Interviewer: The starting design is a nanobody against a protein-tyrosine-phosphatase from Auchenorrhyncha, possibly one domain of it.

Target: MTVEVDSCPQQENDLGGDNNQKKTAVSDLFSISEVAPELLLCGAAAVNEDSLKAAGGVDCVISAAPELPPPPLPPQSLIMVLRIPVLDNLSEDILTHLHRVADCINEIKCKGGRTLVHCVAGVSRSASLCLAYLIKYHNMSLRRAFQHLRSRRRCVRPNSHFFYQLIQFEREVKGKASVEMRHNPAARAIIPDVYEEEYVKTLHYQNRNIGRH

Starting nanobody: QVQLVESGGGLVQAGGSLRLSCAASGLTFRLLTMAWFRRAPGKEREFVAAINTLFGETYYADSVKGRFTISRDHAKNTVSLQMNSLRPEDTAVYYCAADRTFDLRTTGRVEAYKYWGQGTRVTVSA

Predicted structure:
């Protein structure tokens, strides 16, 4: 697998990225994560009538997987579907969608409803959209929102380009940034500082025998 | 369960204006996209304009951009189409359409809409 399933193509030699855990566990593909009482997060494989019913039902599905067909919901379903045309790669603009999606989730919540956000694997695009909502409407810093989201769904890992855009969004909404983009030698890429721990062992291994920059 | 009823059609001279309205009833709280399509004599239905009912974002066919304005009444699931600078080529039956899904890539496609009105006729005379 994987494919670069639901992950932004990382810079070459980024060994700790979501695509380098490329084999997203099969259980993660079918699991629905509760980010907040009003907000669910999953991959596309979990978006079906039985799974949504088991999760307590939803009023809106936000789909950030334009490469996939529409979610397989029954014809009589009254679930609203908002499709976001963002691919999971390092050239895509997710920032232009962050306010819109966060506002959609909040409006559904204010009407007493629940929203499910998904992409292909529930790792990058849909996670980024959930982070925007947590920042804007749960008054979290990006750092805290990421920690919260990962505590609810461990595989969460927006690609670094989306993370950069989330930092800009945090500046827009909160007036400051809580996460910094830094070059990491082990990753051979500019990554958010919250990903640096993933590379501690890799950096140690690389430095042991090679003696490079 | 959702019913769409258009009104406001009629005969108007070229260069004139006309305002169409579409009233939605039934389970309307679940409609995320509302749109106008038109069918000229001898032709297939073509996209005119759409609006996302949640955010008020609007989309137009190139042939009507700058002349037509779609708008929504926030208190109701009612949409209007203000048609200015009308031309004989705008002569058509105008249909209101709606769906629970919004997808920018398919907003202009007939197949994206589950609910349809019966249409209102607009005739633009030279």
């Amino acid at each position: 697998m994987t494919v670069e399933v639901d992950s932004c193509p990382q810079q070459e030699n980024d060994l700790g990225g979501d695509n380098n855990q490329k084999k997203t566990a099969v259980s993660d593909l079918f699991s629905i994560s509760e980010v907040a009482p009003e907000l669910l997060l999953c991959g596309a494989a979990a978006v079906n009538e039985d799974s949504l019913k088991a999760a307590g039902g939803v009023d809106c599905v936000i789909s950030a997987a334009p490469e996939l067909p529409p979610p397989p919901l029954p014809p009589q379903s009254l679930i609203m579907v908002l499709r976001i045309p963002v691919l999971d790669n390092l050239s895509e603009d997710i920032l232009t969608h962050l306010h819109r999606v966060a506002d959609c989730i909040n409006e559904i919540k204010c009407k007493g409803g629940r929203t499910l956000v998904h992409c292909v694997a529930g790792v990058s695009r849909s996670a980024s959209l959930c982070l925007a909502y947590l920042i804007k409407y749960h008054n979290m810093s990006l750092r805290r929102a990421f920690q919260h989201l990962r505590s609810r769904r461990r595989c969460v890992r927006p690609n670094s380009h989306f993370f950069y855009q989330l930092i800009q969004f945090e500046r827009e909404v909160k007036g400051k940034a809580s996460v910094e983009m830094r070059h990491n030698p082990a990753a051979r890429a500019i990554i958010p500082d919250v990903y640096e721990e993933e590379y501690v062992k890799t950096l140690h291994y690389q430095n042991r025998n090679i003696g490079r920059h | 369960q959702v019913q769409l009823v258009e009104s406001g059609g009629g005969l108007v001279q070229a260069g004139g204006s006309l305002r169409l309205s579409c009233a939605a009833s039934g389970l309307t709280f679940r409609l995320l996209t509302m749109a106008w399509f038109r069918r000229a004599p001898g032709k297939e239905r073509e996209f005119v304009a759409a609006i996302n009912t949640l955010f008020g974002e609007t989309y137009y066919a190139d042939s009507v951009k700058g002349r037509f304005t779609i708008s929504r009444d926030h208190a109701k699931n009612t949409v209007s189409l203000q048609m200015n600078s009308l031309r004989p080529e705008d002569t058509a039956v105008y249909y209101c359409a709606a769906d629970r899904t919004f997808d920018l890539r398919t907003t202009g496609r007939v197949e994206a809409y589950k609910y349809w009105g019966q249409g209102t006729r607009v005739t633009v005379s030279a």

How does it sit on the target?

Designer: The structures and binding effects are all model predictions, so experiments might show something different. Numbering runs sequentially along each chain, without an antibody scheme.

The binder's CDR3 loop lies along a target strand, its Arg100 and Phe102 making backbone hydrogen bonds with target Val81, and Phe102 also with target Arg83. In CDR1, Leu27 and Leu32 rest against target Leu78 and Leu82, while Arg30 pairs with target Asp59. CDR2 meets a helix, where binder Leu54 and Phe55 touch target Cys104 and binder Glu57 pairs with the target's own Arg100.

Interviewer: What does threonine in place of binder Asp103 do?

Designer: It brings a large predicted loss. This CDR3 aspartate forms a salt bridge with target Arg83, and with threonine the binder cannot be placed reliably. A small neutral side chain probably gives up the attraction with little in return.

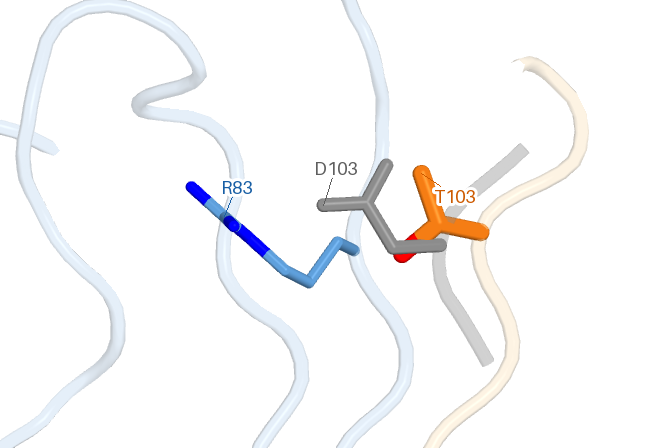
Threonine (orange) in place of binder Asp103 (gray), with target Arg83 (blue). Dashes in these pictures mark polar contacts in a single prediction; the description keeps to bonds found in a majority of the models.

Interviewer: And serine in place of binder Phe102?

Designer: That variant ranks far lower than the start. Phenylalanine lies against target Leu82, whereas serine leaves the binding arrangement uncertain. Serine could make the same backbone hydrogen bonds, so the ring's hydrophobic packing may be what steadies the strand pairing.

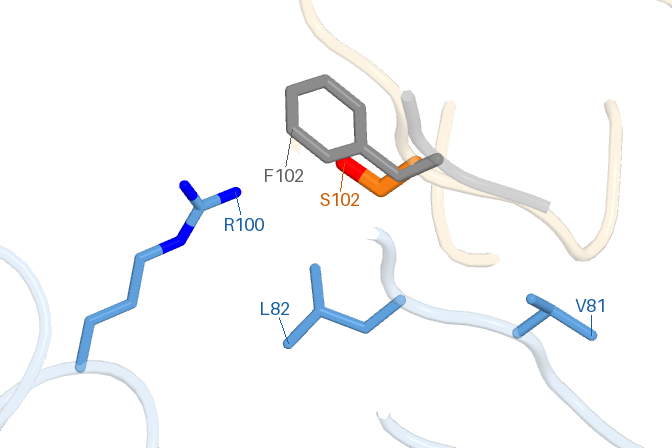
Serine in place of binder Phe102, with target Val81, Leu82 and Arg100.

Interviewer: What about leucine in place of binder Thr101?

Designer: Predicted binding is greatly reduced, so the start remains the best design so far. Threonine touches target Val81 from within the paired stretch of CDR3. The leucine variant has no dependable modelled position, leaving no contacts to explain the loss.

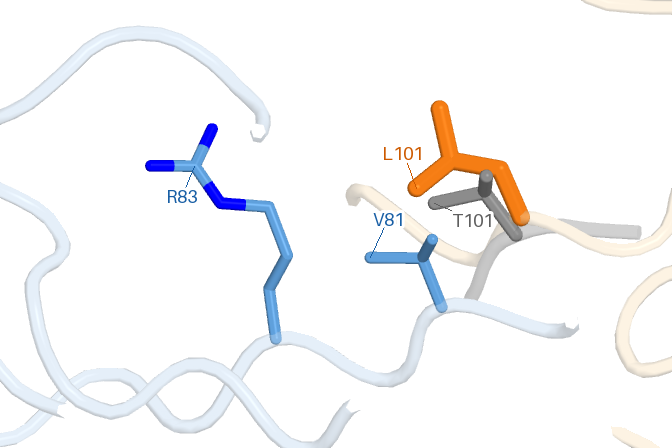
Leucine in place of binder Thr101, with target Val81 and Arg83.

Interviewer: How does glutamate in place of binder Leu104 fare?

Designer: It is a predicted gain and is carried forward. Leucine at this CDR3 position has no consistent target contact, while glutamate rests against target Pro85, and binder Arg100 gains a hydrogen bond to target Ser77. The added contacts may help, as may a polar group where leucine found nothing to cover.

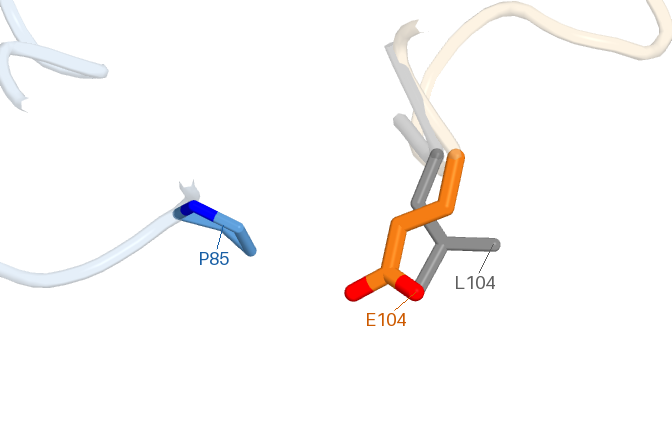
Glutamate in place of binder Leu104, with target Pro85.

Interviewer: What happens with aspartate in place of binder Glu57?

Designer: The variant ranks higher and becomes the best design so far. Both acids form a salt bridge from CDR2 to target Arg100, and the newly gained hydrogen bond to target Ser77 disappears. The shorter side chain may hold the bridge with less loss of flexibility, though the contacts alone do not explain the gain.

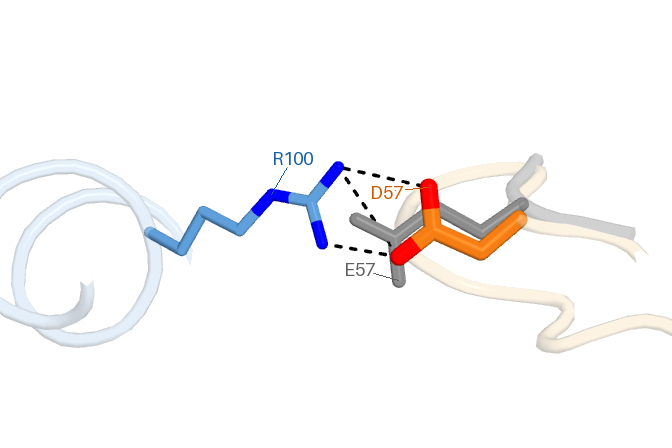
Aspartate in place of binder Glu57, with target Arg100.

Interviewer: And tryptophan in place of binder Arg105?

Designer: It is computed to be strongly unfavorable. Despite sitting near the positive charge of target Arg83, this CDR3 arginine touches target Pro66 and hydrogen-bonds to its backbone. Tryptophan contacts target Pro66 and Pro85 but lacks that bond, and binder Phe55 loses a contact it has by now with target Leu82. The hydrogen bond seems worth more than relief from the charge repulsion.

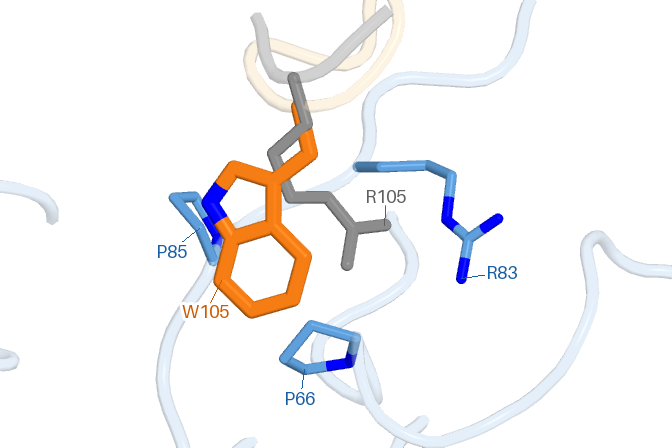
Tryptophan in place of binder Arg105, with target Pro66, Arg83 and Pro85.

Interviewer: What about tryptophan in place of binder Phe55?

Designer: Predicted binding is improved, and the substitution is kept. Either ring at this CDR2 position lies against target Leu82 and Arg100. With the same partners, the larger indole plausibly covers the leucine and the arginine's long side chain more fully.

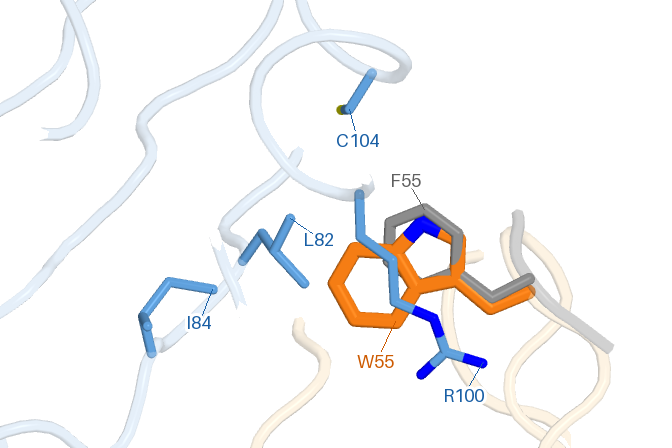
Tryptophan in place of binder Phe55, with target Leu82, Ile84, Arg100 and Cys104.

Interviewer: What does aspartate in place of binder Phe29 do?

Designer: It is predicted to be beneficial and joins the best design so far. Both residues only graze target Met80 from CDR1, but neighboring binder Arg30 now packs against its salt-bridge partner, target Asp59. The benefit may therefore be indirect, through how the loop settles.

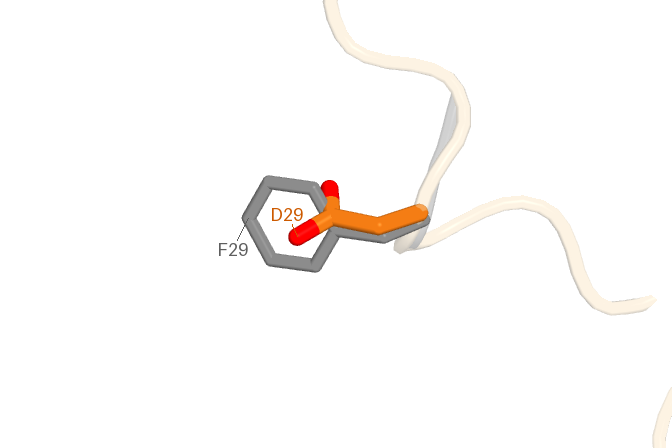
Aspartate in place of binder Phe29, with no target residue close enough to be drawn.

Interviewer: How about glutamate in place of binder Trp55?

Designer: That ranks far lower. Glutamate keeps contact with target Arg100 and adds a salt bridge to it, but no longer touches target Leu82. Another charge pair apparently cannot replace a broad nonpolar surface.

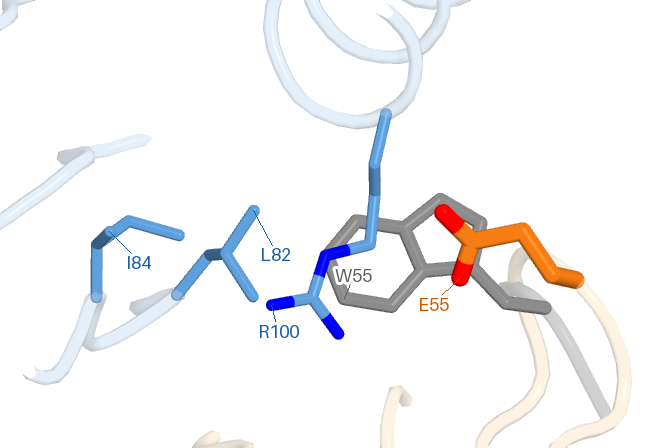
Glutamate in place of binder Trp55, with target Leu82, Ile84 and Arg100.

Interviewer: And arginine in place of binder Leu54?

Designer: The result is a predicted loss. In the best design so far, this CDR2 leucine sits against target Leu82. Arginine instead touches target Cys104 and pairs with target Glu107, while binder Leu27 loses contact with target Leu78. The hydrophobic contacts given up probably outweigh the new salt bridge.

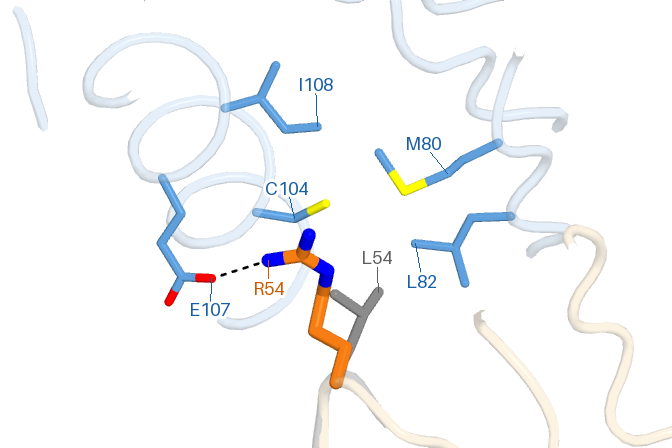
Arginine in place of binder Leu54, with target Leu82, Cys104 and Glu107 among the residues drawn.

Interviewer: What happens with tryptophan in place of binder Asp57?

Designer: It is predicted to be strongly deleterious. Tryptophan lies against target Arg100 but cannot form aspartate's salt bridge, and binder Glu104 loses contact with target Pro85. This suggests that the position needs negative charge more than bulk.

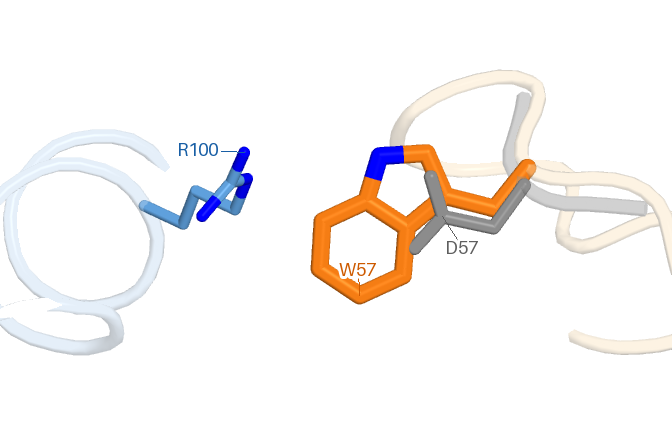
Tryptophan in place of binder Asp57, with target Arg100.

Interviewer: How does leucine in place of binder Trp55 fare?

Designer: Predicted binding is sharply reduced. Leucine touches target Arg100 and Cys104 but misses Leu82, and binder Leu54 also trades target Leu82 for Glu107. Being hydrophobic seems insufficient here without the reach of a ring.

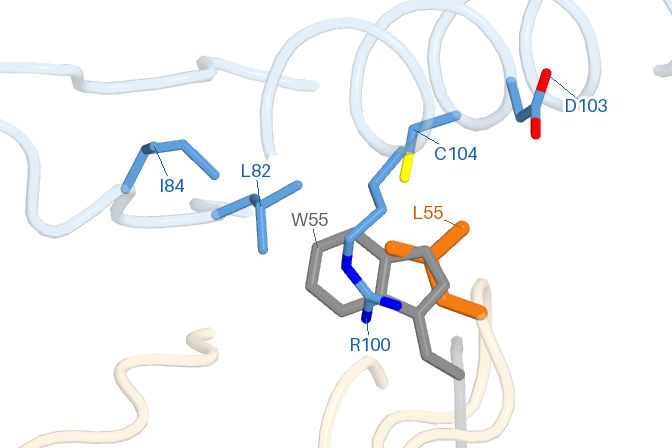
Leucine in place of binder Trp55, with target Leu82, Ile84, Arg100, Asp103 and Cys104.

Interviewer: What about tyrosine in place of binder Thr101?

Designer: It ranks about the same, so threonine stays. Tyrosine keeps the contact with target Val81, adds packing with target Pro70 and Arg83, and hydrogen-bonds to the latter. More contacts do not necessarily mean better predicted binding.

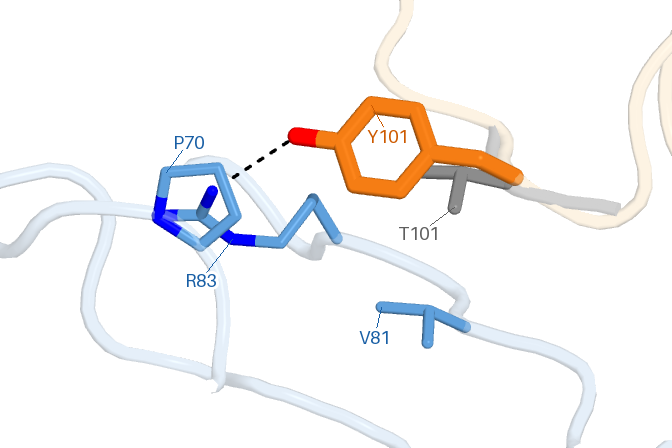
Tyrosine in place of binder Thr101, with target Pro70, Val81 and Arg83.

Interviewer: And valine in place of binder Thr101?

Designer: That is predicted to be neutral and is not kept. Valine resembles threonine in shape and likewise touches target Val81, so the hydroxyl appears dispensable. Threonine, valine and tyrosine all favor extended backbones more than leucine does, which might explain the pattern, although the leucine variant is built on the starting design.

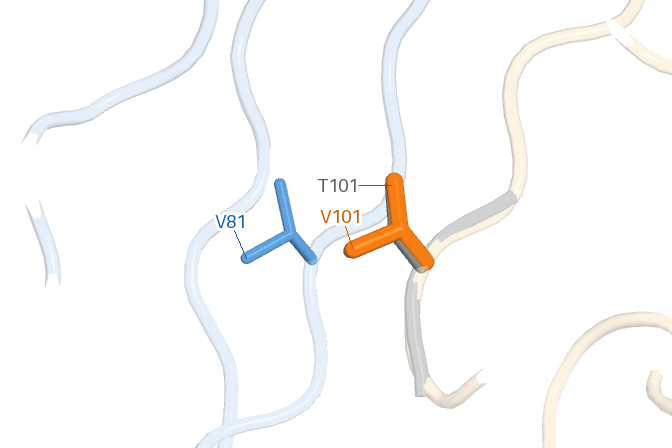
Valine in place of binder Thr101, with target Val81.

Interviewer: What does tyrosine in place of binder Trp55 do?

Designer: It is computed to be unfavorable. Tyrosine still meets target Arg100, but both it and binder Leu54 lose contact with target Leu82. Since phenylalanine can reach that leucine, the added hydroxyl may shift the ring away from it.

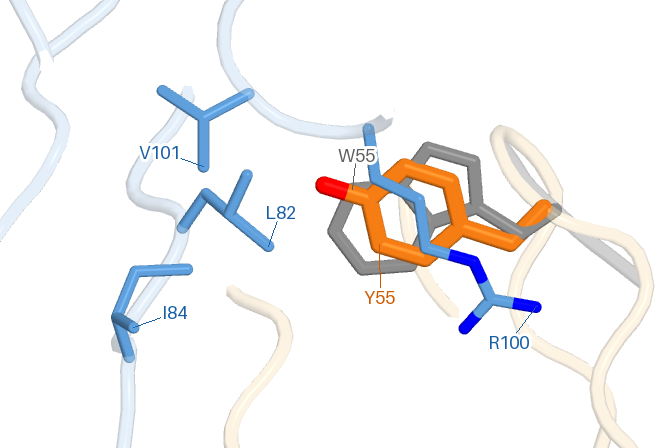
Tyrosine in place of binder Trp55, with target Leu82, Ile84, Arg100 and Val101.

Interviewer: How about tryptophan in place of binder Asp103?

Designer: Predicted binding is essentially unchanged, and aspartate stays. Tryptophan gives up the salt bridge but spreads over target Pro66, Arg83, Ile84 and Pro85. Meanwhile, binder Glu104 loses target Pro85, and binder Arg105 loses its packing and hydrogen bond with target Pro66. The broad ring seems to compensate in a way that threonine, in the starting design, does not.

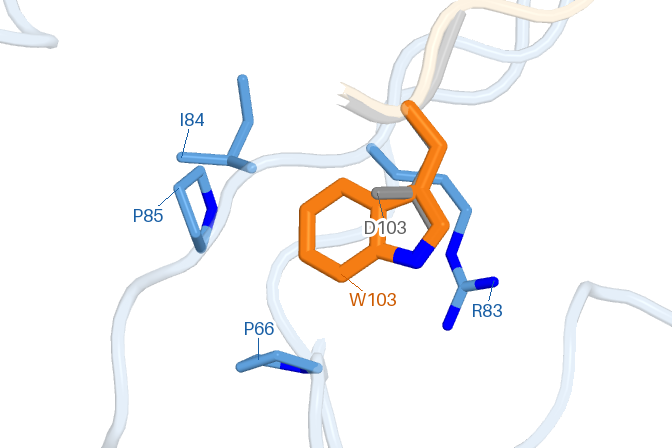
Tryptophan in place of binder Asp103, with target Pro66, Arg83, Ile84 and Pro85.

Interviewer: Which design ranks highest overall?

Designer: The one with aspartate in place of Phe29, tryptophan in place of Phe55, aspartate in place of Glu57 and glutamate in place of Leu104. It ranks far higher than the start, and its interface is predicted with confidence.

Its sequence is: QVQLVESGGGLVQAGGSLRLSCAASGLTDRLLTMAWFRRAPGKEREFVAAINTLWGDTYYADSVKGRFTISRDHAKNTVSLQMNSLRPEDTAVYYCAADRTFDERTTGRVEAYKYWGQGTRVTVSA

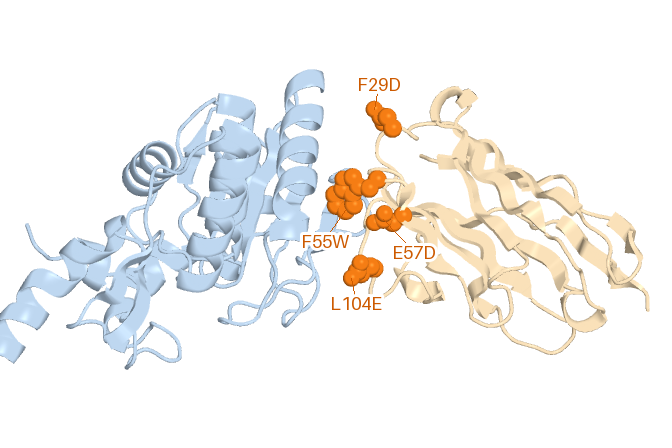
The whole final complex, with the target pale blue, the binder pale orange and the side chains that differ from the start as orange spheres.

Interviewer: So what does this target want from a binder?

Designer: The predictions favor a CDR3 backbone paired with target Val81 and Arg83, and hydrophobic cover for target Leu82 from binder Leu32, Leu54, Trp55 and Phe102. Around that core, they favor binder Asp57 facing target Arg100, binder Arg30 facing target Asp59, and binder Arg105 reaching the backbone of target Pro66. Acids outrank the original hydrophobic residues at binder positions 29 and 104. Binder position 103 accepts aspartate or tryptophan, and 101 accepts threonine, valine or tyrosine.

On the binder, the predictions argue against leucine at 101, serine at 102, threonine at 103, and tryptophan at 57 or 105. They also disfavor substitutions at 54 or 55 that give up contact with target Leu82, even in exchange for a salt bridge.